Designing a nanobody against Staphylococcus aureus SAOUHSC_02093

How does a binder grip a surface where charged and oily groups lie side by side? This largely helical site on the UPF0435 protein SAOUHSC_02093 of Staphylococcus aureus sets aspartates and glutamates, which are costly to take out of water, beside phenylalanine, isoleucine and alanine.

The target: MAMTNEEKVLAIREKLNIVNQGLLDPEKYKNANEEELTDIYDFVQSRERLSPSEVTAIADALGQLRHE

The starting nanobody: EVQLVESGGRLVRTGGSLRLSCAASGLTSSSKRASWFRQAPGKEREVVADIVGELDVTWHADFVKGRFTISRDNAKNTVYLQMNSLKPEDTAVYYCARYTRRDGILIVHWGQGTQVTVSS

The predicted pose of the binder on its target:
Amino acid sequence: MAMTNEEKVLAIREKLNIVNQGLLDPEKYKNANEEELTDIYDFVQSRERLSPSEVTAIADALGQLRHE
Amino acid sequence: EVQLVESGGRLVRTGGSLRLSCAASGLTSSSKRASWFRQAPGKEREVVADIVGELDVTWHADFVKGRFTISRDNAKNTVYLQMNSLKPEDTAVYYCARYTRRDGILIVHWGQGTQVTVSS
């Protein structure tokens, strides 16, 4: 019913036009903090334009959420 | 219950600065997302800035970029908007927004607004 963490990461990756899929591998987010990931997802989907620096900041935030 | 207390809006001259604050209470397992919006007379409410996540990822609308900065203090559960180089066009009621979810449905909580008036 609700989107999974993996589905949210895929949608973010597509929106940010990230070609290096190893950078945002959905499988690494299965156990990530769902609330923060959903907040990032909703933010990304709600803005039409994101500057290169904003994309970098989002990618860095997602990097911190990976479950190693 | 969620309560948002906004402060800091007042009359200032063109070129002046203001800092708006929005203190939240009653947010139990709240999201780490907050926003500032504004509504000028006769216009639709529009987003000014966002802050999201543990790393405080920020976004600012093009019309305020370089002049306004969103920030927050998580210990005080307070969000700020630093407003520099104010112009008469910035005159508006400024609203703080906070976000929660119930059964996957996003719920937006608004403050009552604080008036900013920029005189020439």

All structures and outcomes here are computed, with no experimental confirmation. Numbering runs sequentially along each chain, without an antibody scheme, and mutations always belong to the binder.

Initially, binder Arg33 in the first binding loop, CDR1, joins Asp50, Val52 and Trp59 of CDR2 around target Phe43, while CDR3 faces acidic residues nearby.

What do p.Ser31Tyr, p.Lys32Arg, p.Gly53Arg and p.Arg101Lys do to binding? Binder Ser31 grazes target Asp39, to which Lys32 makes a backbone hydrogen bond. Binder Gly53 brushes target Glu36, and Arg101 in CDR3 forms salt bridges with target Asp39 and Asp42. Predicted binding weakens sharply. No reliable pose emerges to explain why, though larger side chains at 31 and 53 may crowd the interface.

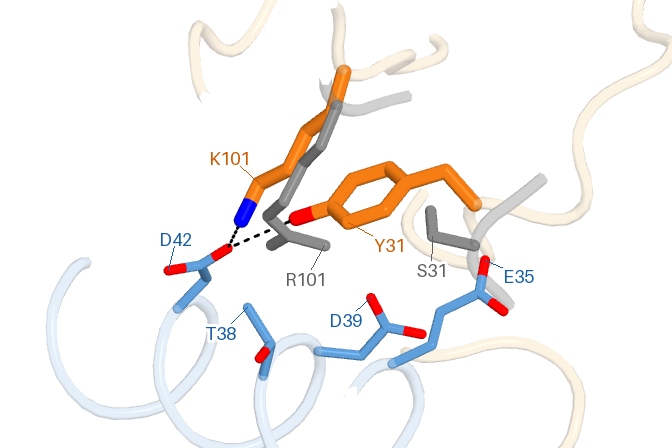
Binder p.Arg101Lys and p.Ser31Tyr, old side chains gray and new ones orange, with target Glu35, Thr38, Asp39 and Asp42 in blue. In every panel, a dashed line is a polar contact in that particular model; the text follows the consensus of the predictions, so the two can differ.

Would you expect p.Ser31Thr and p.Val57Ile to loosen the starting design's hold? Binder Ser31 hardly reaches target Asp39, and Val57 in CDR2 rests on target Ala57. No, the modelled hold tightens, and both mutations carry forward. Thr31 lies against target Asp39, while Ile57 reaches target Ile40, Ile58 and Ala61. Each adds one carbon, plausibly improving the fit, but their contributions cannot be separated.

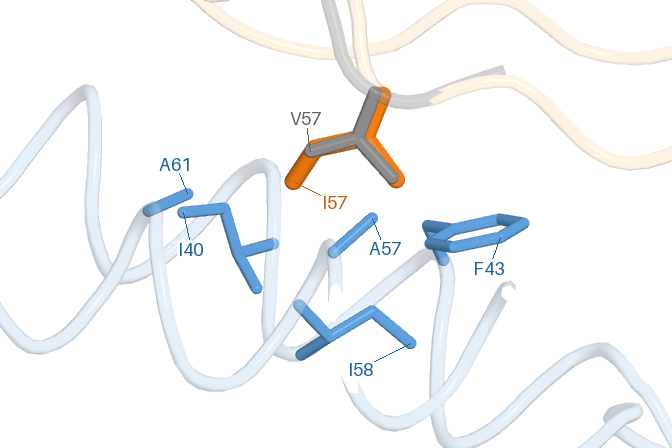
Binder p.Val57Ile with target Ile40, Phe43, Ala57, Ile58 and Ala61.

Do p.Ser29Leu, p.Lys32Arg, p.Arg101Tyr and p.Leu106Lys leave binding unchanged? Binder Ser29 has no steady partner, Lys32 and Arg101 bond as before, and Leu106 in CDR3 skims target Asp42. Yes, predicted binding is about the same, and the variant is set aside. Arg32 pairs with target Glu35 and Asp39, Tyr101 hydrogen-bonds to target Asp42, and Lys106 pairs with that same acid. Leu29 stays free. The new salt bridges may simply replace the old.

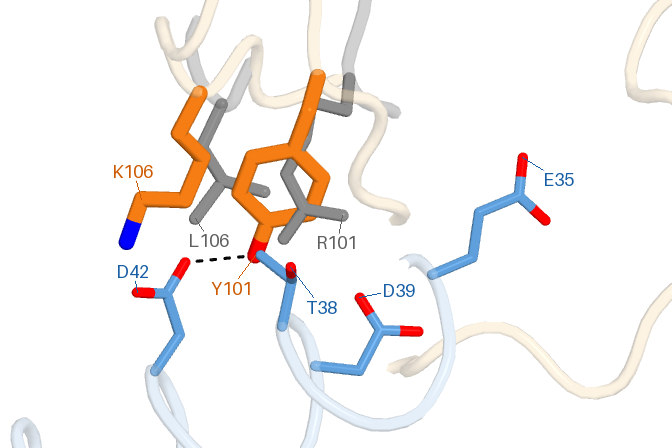
Binder p.Arg101Tyr and p.Leu106Lys with target Glu35, Thr38, Asp39 and Asp42.

If the binder carried p.Thr31Ser, p.Arg101Tyr and p.Leu106Lys, would binding get stronger? Its Thr31 leans on target Asp39, Arg101 bridges two target aspartates, and Leu106 makes only glancing contact. No, it is predicted to weaken instead. Tyr101 hydrogen-bonds to target Asp39 and Lys106 pairs with target Asp42, but Ser31 scarcely touches. Target Asp39 loses both a salt bridge and the threonine's packing, which may account for the decline.

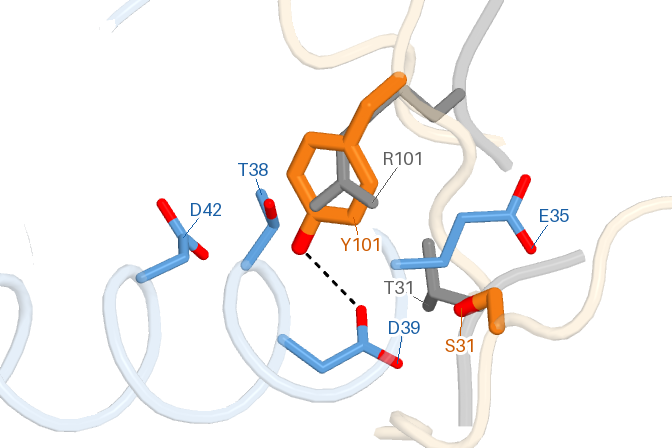
Binder p.Arg101Tyr and p.Thr31Ser with target Glu35, Thr38, Asp39 and Asp42.

What is your view: do p.Lys32Arg, p.Arg101Tyr and p.Leu106Lys make the binder stick better? They replace the lysine bonded to target Asp39, the bridging arginine and the leucine near target Asp42. Yes, computed binding improves slightly, giving the best design so far. Arg32 pairs with target Glu35 and Asp39, Tyr101 covers target Thr38 and hydrogen-bonds to Asp42, and Lys106 lies against that aspartate. Arginine's broad charged tip may take over the acid pairing that position 101 gives up. The two preceding variants suggest that Leu29 costs a little in this setting, and that Lys32 with Ser31 costs more.

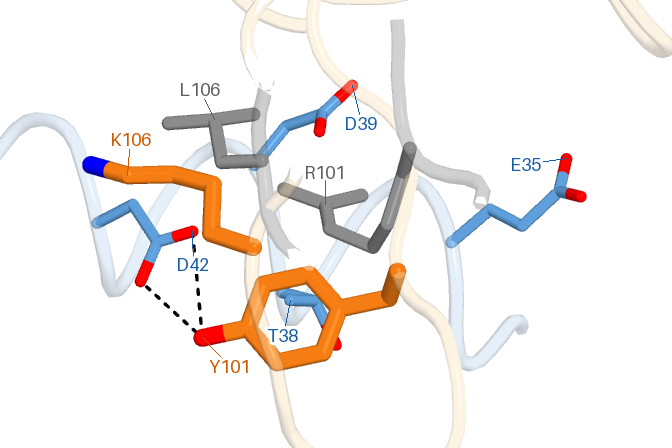
Binder p.Arg101Tyr and p.Leu106Lys beside target Glu35, Thr38, Asp39 and Asp42.

Should p.Thr28Asn with p.Leu55Gln be considered a gain-of-binding variant? Binder Thr28 in CDR1 hydrogen-bonds to target Glu35, and Leu55 in CDR2 sits against target Asp60, Ala61 and Gln64. No, the prediction is neutral, and neither is kept. Asn28 loses the bond and Gln55 touches only target Ala61, suggesting that the lost contacts matter little.

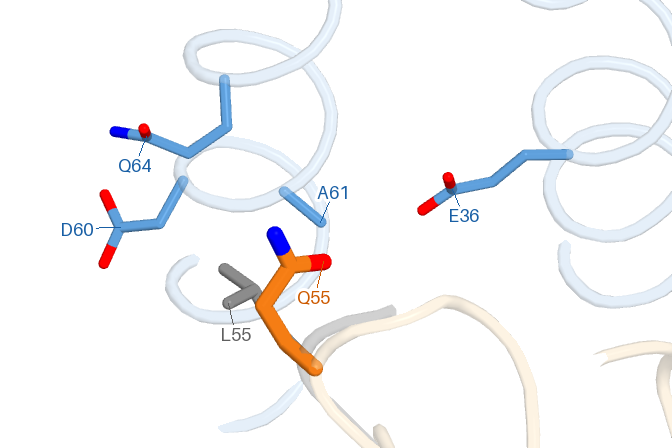
Binder p.Leu55Gln with target Glu36, Asp60, Ala61 and Gln64.

What do p.Val52Leu, p.Leu55Ser and p.Tyr101Arg do to binding? Binder Val52 nestles among target Asp39, Ile40 and Phe43, Leu55 lies by target Ala61, and Tyr101 covers target Thr38 and Asp42. Modelled binding falls steeply, leaving no trustworthy pose. Leucine may be too large for the valine's place, although nothing isolates that mutation.

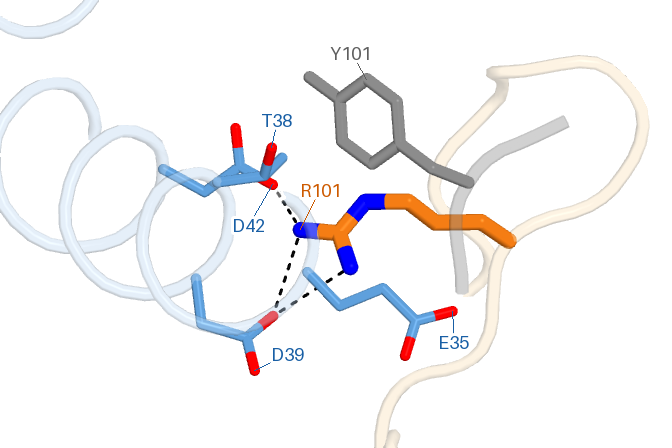
Binder p.Tyr101Arg with target Glu35, Thr38, Asp39 and Asp42.

Would you expect p.Ser29Leu, p.Glu54Arg and p.Asp103Gly to loosen the hold? Binder Ser29 is free, Asp103 in CDR3 brushes target Ala2, and Glu54 in CDR2 makes a backbone hydrogen bond to target Glu36 despite their like charges. No, the predicted hold is essentially unchanged, and the best design so far stands. Arg54 pairs with target Glu36 and touches Leu65, while binder Leu29 and Gly103 add no contacts. Losses elsewhere, including binder Thr28's hydrogen bond, may offset the better charge match.

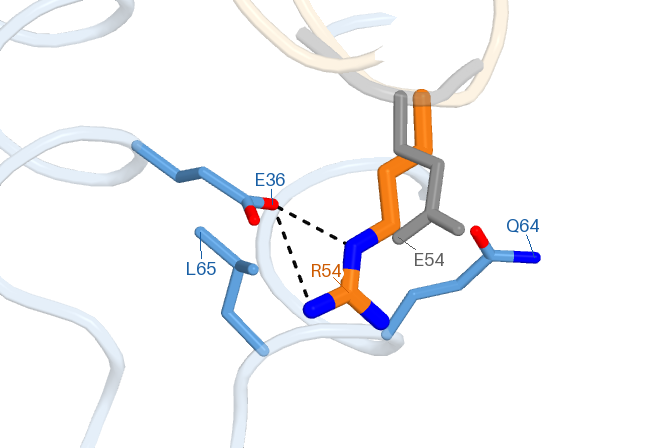
Binder p.Glu54Arg with target Glu36, Gln64 and Leu65.

Do p.Thr31Ser, p.Ala34Ser, p.Glu54Arg and p.Thr100Lys leave binding unchanged? Of the residues replaced, only Glu54 now has a steady partner, target Glu36. Yes, computed binding stays level, and none is adopted. Ser31 hydrogen-bonds to target Asp39, and Arg54 engages target Glu36 and the Gln64 backbone, while binder Ser34 and Lys100 touch little or nothing. Binder Arg32 lets go of target Glu35, so gains and losses may cancel.

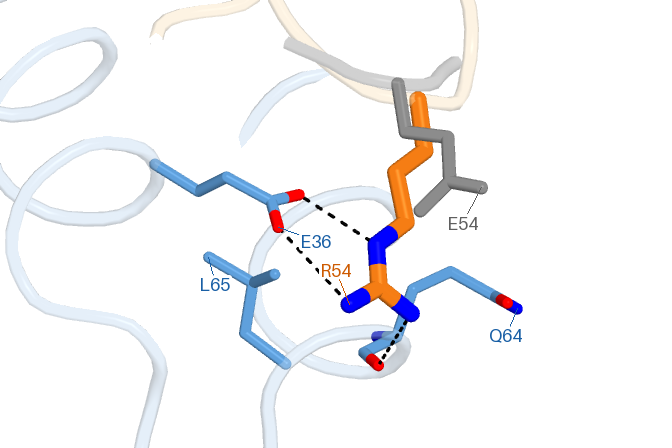
Binder p.Glu54Arg beside target Glu36, Gln64 and Leu65.

If the binder carried p.Ser29Leu, p.Thr31Ser, p.Glu54Arg and p.Leu55Ser, would binding get stronger? Its Ser29 and Thr31 lack steady contacts, Glu54 faces target Glu36, and Leu55 rests on target Asp60, Ala61 and Gln64. Yes, it is predicted to get slightly stronger, and all four carry forward. Arg54 pairs with target Glu36, and both it and Ser55 hydrogen-bond to target Gln64. Binder Leu29 and Ser31 make little or no contact. The polar pair may suit this edge of the site, though no single mutation can claim the gain.

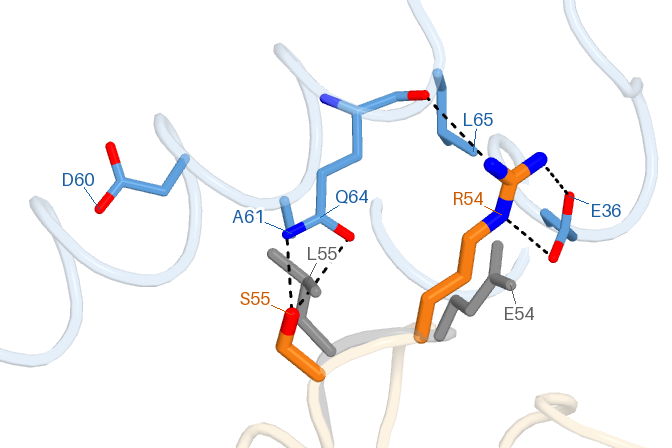
Binder p.Glu54Arg and p.Leu55Ser with target Glu36, Asp60, Ala61, Gln64 and Leu65.

In your judgment, do p.Arg32Lys, p.Ser55Asn, p.Tyr101Arg and p.Lys106Leu make the binder stick better? Its Arg32 and Tyr101 both engage target Glu35 and Asp39, Ser55 bonds to target Gln64, and Lys106 pairs with target Asp42. No, predicted binding is far worse. Arg101 bridges all three acids, but Lys32 makes only a backbone bond, Asn55 rests on target Ala61, and Leu106 disengages. Binder Arg33 also leaves target Asp39 and Phe43, a central loss that may outweigh the new salt bridges.

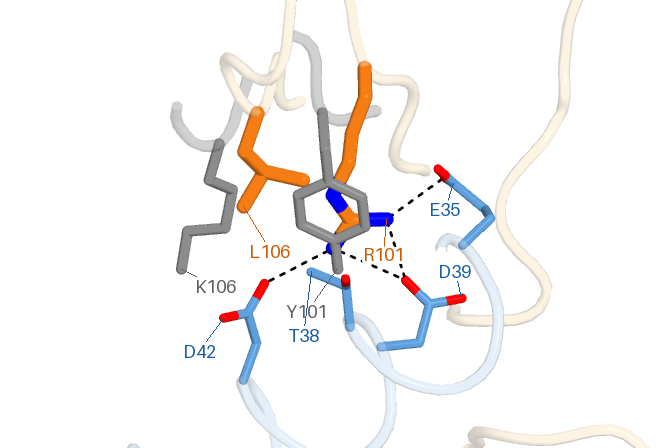
Binder p.Tyr101Arg and p.Lys106Leu with target Glu35, Thr38, Asp39 and Asp42.

Should p.Tyr101Thr with p.Asp103Ile be considered a gain-of-binding variant? Binder Tyr101 spreads over target Glu35, Thr38 and Asp39, while Asp103 only skims target Ala2. No, the model predicts a large loss. Neither new residue holds a contact, and binder Arg33 loses its grip on target Asp39. Threonine is probably too short to replace the ring, though Ile103 may share the blame.

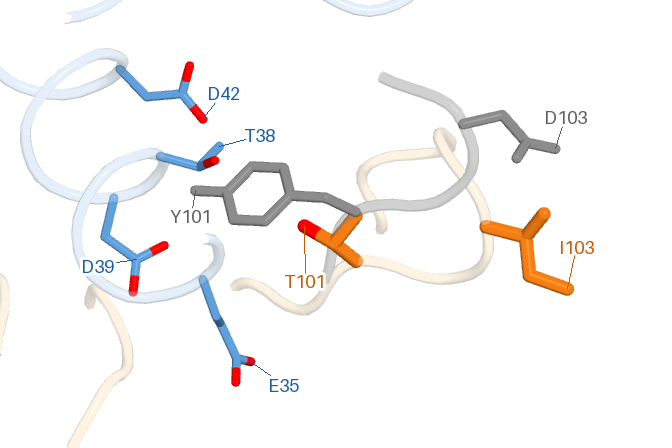
Binder p.Tyr101Thr and p.Asp103Ile with target Glu35, Thr38, Asp39 and Asp42.

What do p.Arg32Lys, p.Ser55Phe, p.Tyr101Arg and p.Lys106Gly do to binding? Binder Arg32, Tyr101 and Lys106 line the target's acids, and Ser55 bonds to target Gln64. Nothing notable: modelled binding holds steady, and the variant is not kept. Gly106 makes no contact, but Lys32 and Arg101 between them pair with target Glu35, Asp39 and Asp42, while Phe55 lies on target Ala61 and Gln64. This looks like another way to satisfy the same surface.

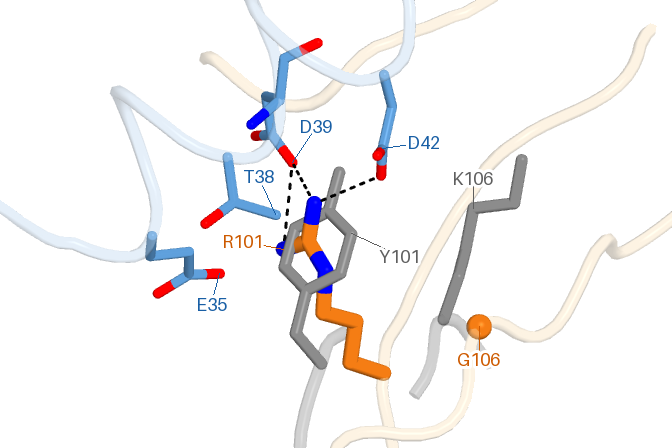
Binder p.Tyr101Arg and p.Lys106Gly with target Glu35, Thr38, Asp39 and Asp42.

Would you expect p.Arg54Leu and p.Ser55Asn to loosen the hold? Both old residues hydrogen-bond to target Gln64, and the arginine pairs with target Glu36. No, the computed hold is about the same, and the best design so far remains. Leu54 settles against target Gln64 and Leu65, and Asn55 hydrogen-bonds to target Asp60 and the Ala57 backbone. These contacts apparently make up for the lost ones.

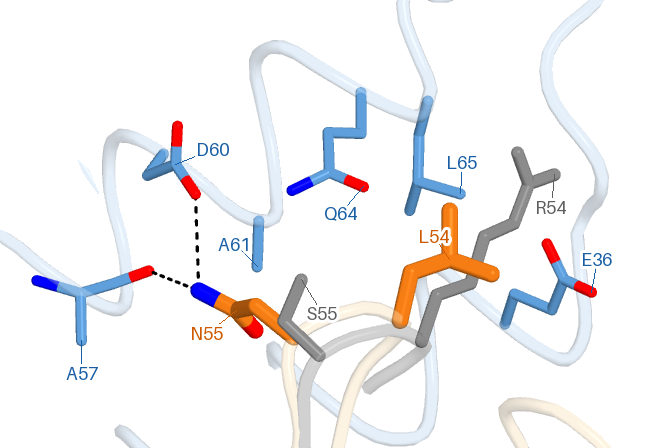
Binder p.Arg54Leu and p.Ser55Asn with target Glu36, Ala57, Asp60, Gln64 and Leu65.

Do p.Arg32Lys and p.Tyr101Arg alone leave binding unchanged? Binder Arg32 pairs with target Glu35 and Asp39, and Tyr101 covers both acids and target Thr38. No, predicted binding goes down. Arg101 bridges three target acids, but Lys32 bridges none, and binder Arg33, Arg54 and Ser55 each lose a hydrogen bond. Sharing the acids between CDR1 and CDR3 may serve better than leaving them to CDR3.

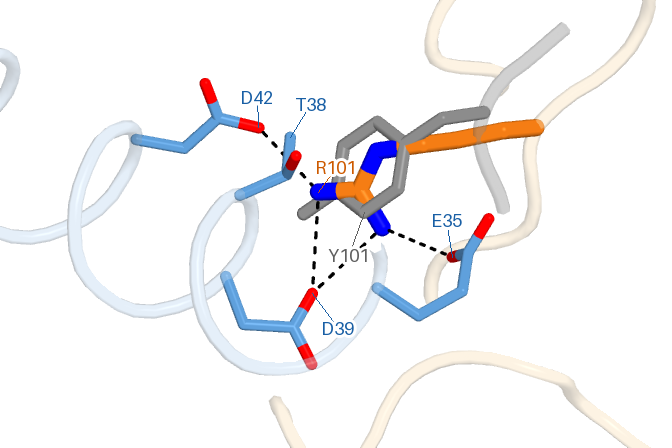
Binder p.Tyr101Arg beside target Glu35, Thr38, Asp39 and Asp42.

The best design overall carries p.Ser29Leu, p.Lys32Arg, p.Glu54Arg, p.Leu55Ser, p.Val57Ile, p.Arg101Tyr and p.Leu106Lys, with position 31 back to serine. Its predicted binding is far better than the starting design's, with moderate confidence in the modelled interface.

Its sequence: EVQLVESGGRLVRTGGSLRLSCAASGLTLSSRRASWFRQAPGKEREVVADIVGRSDITWHADFVKGRFTISRDNAKNTVYLQMNSLKPEDTAVYYCARYTYRDGIKIVHWGQGTQVTVSS

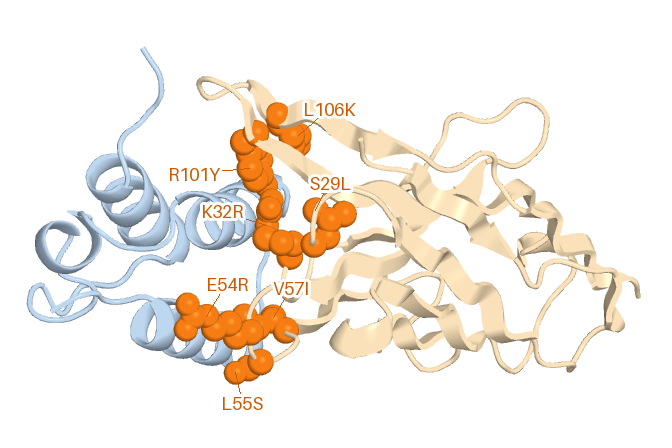
The final complex, target pale blue and binder pale orange, with side chains that differ from the start as orange spheres.

So what does this target want? Around target Ile40, Phe43 and Ile58, the predictions favor close nonpolar packing from binder Val52, Ile57 and Trp59, with binder Arg33 against target Asp39 and Phe43, and binder Asp50 paired with target Arg47. Binder positions 33, 50 and 59 go untested, so their importance is inferred from contacts. Along target Glu35, Asp39 and Asp42, the predictions favor positive charge from two loops and a large side chain at binder position 101, as Arg32, Tyr101 and Lys106 provide, although Lys32 with Arg101 does about as well alongside Phe55 and Gly106. Binder positions 54 and 55 accept polar or nonpolar side chains. With the caution that these mutations come in groups, the predictions disfavor added bulk at 52 and 53, a short residue at 101, and combinations that draw position 32 away from the acids.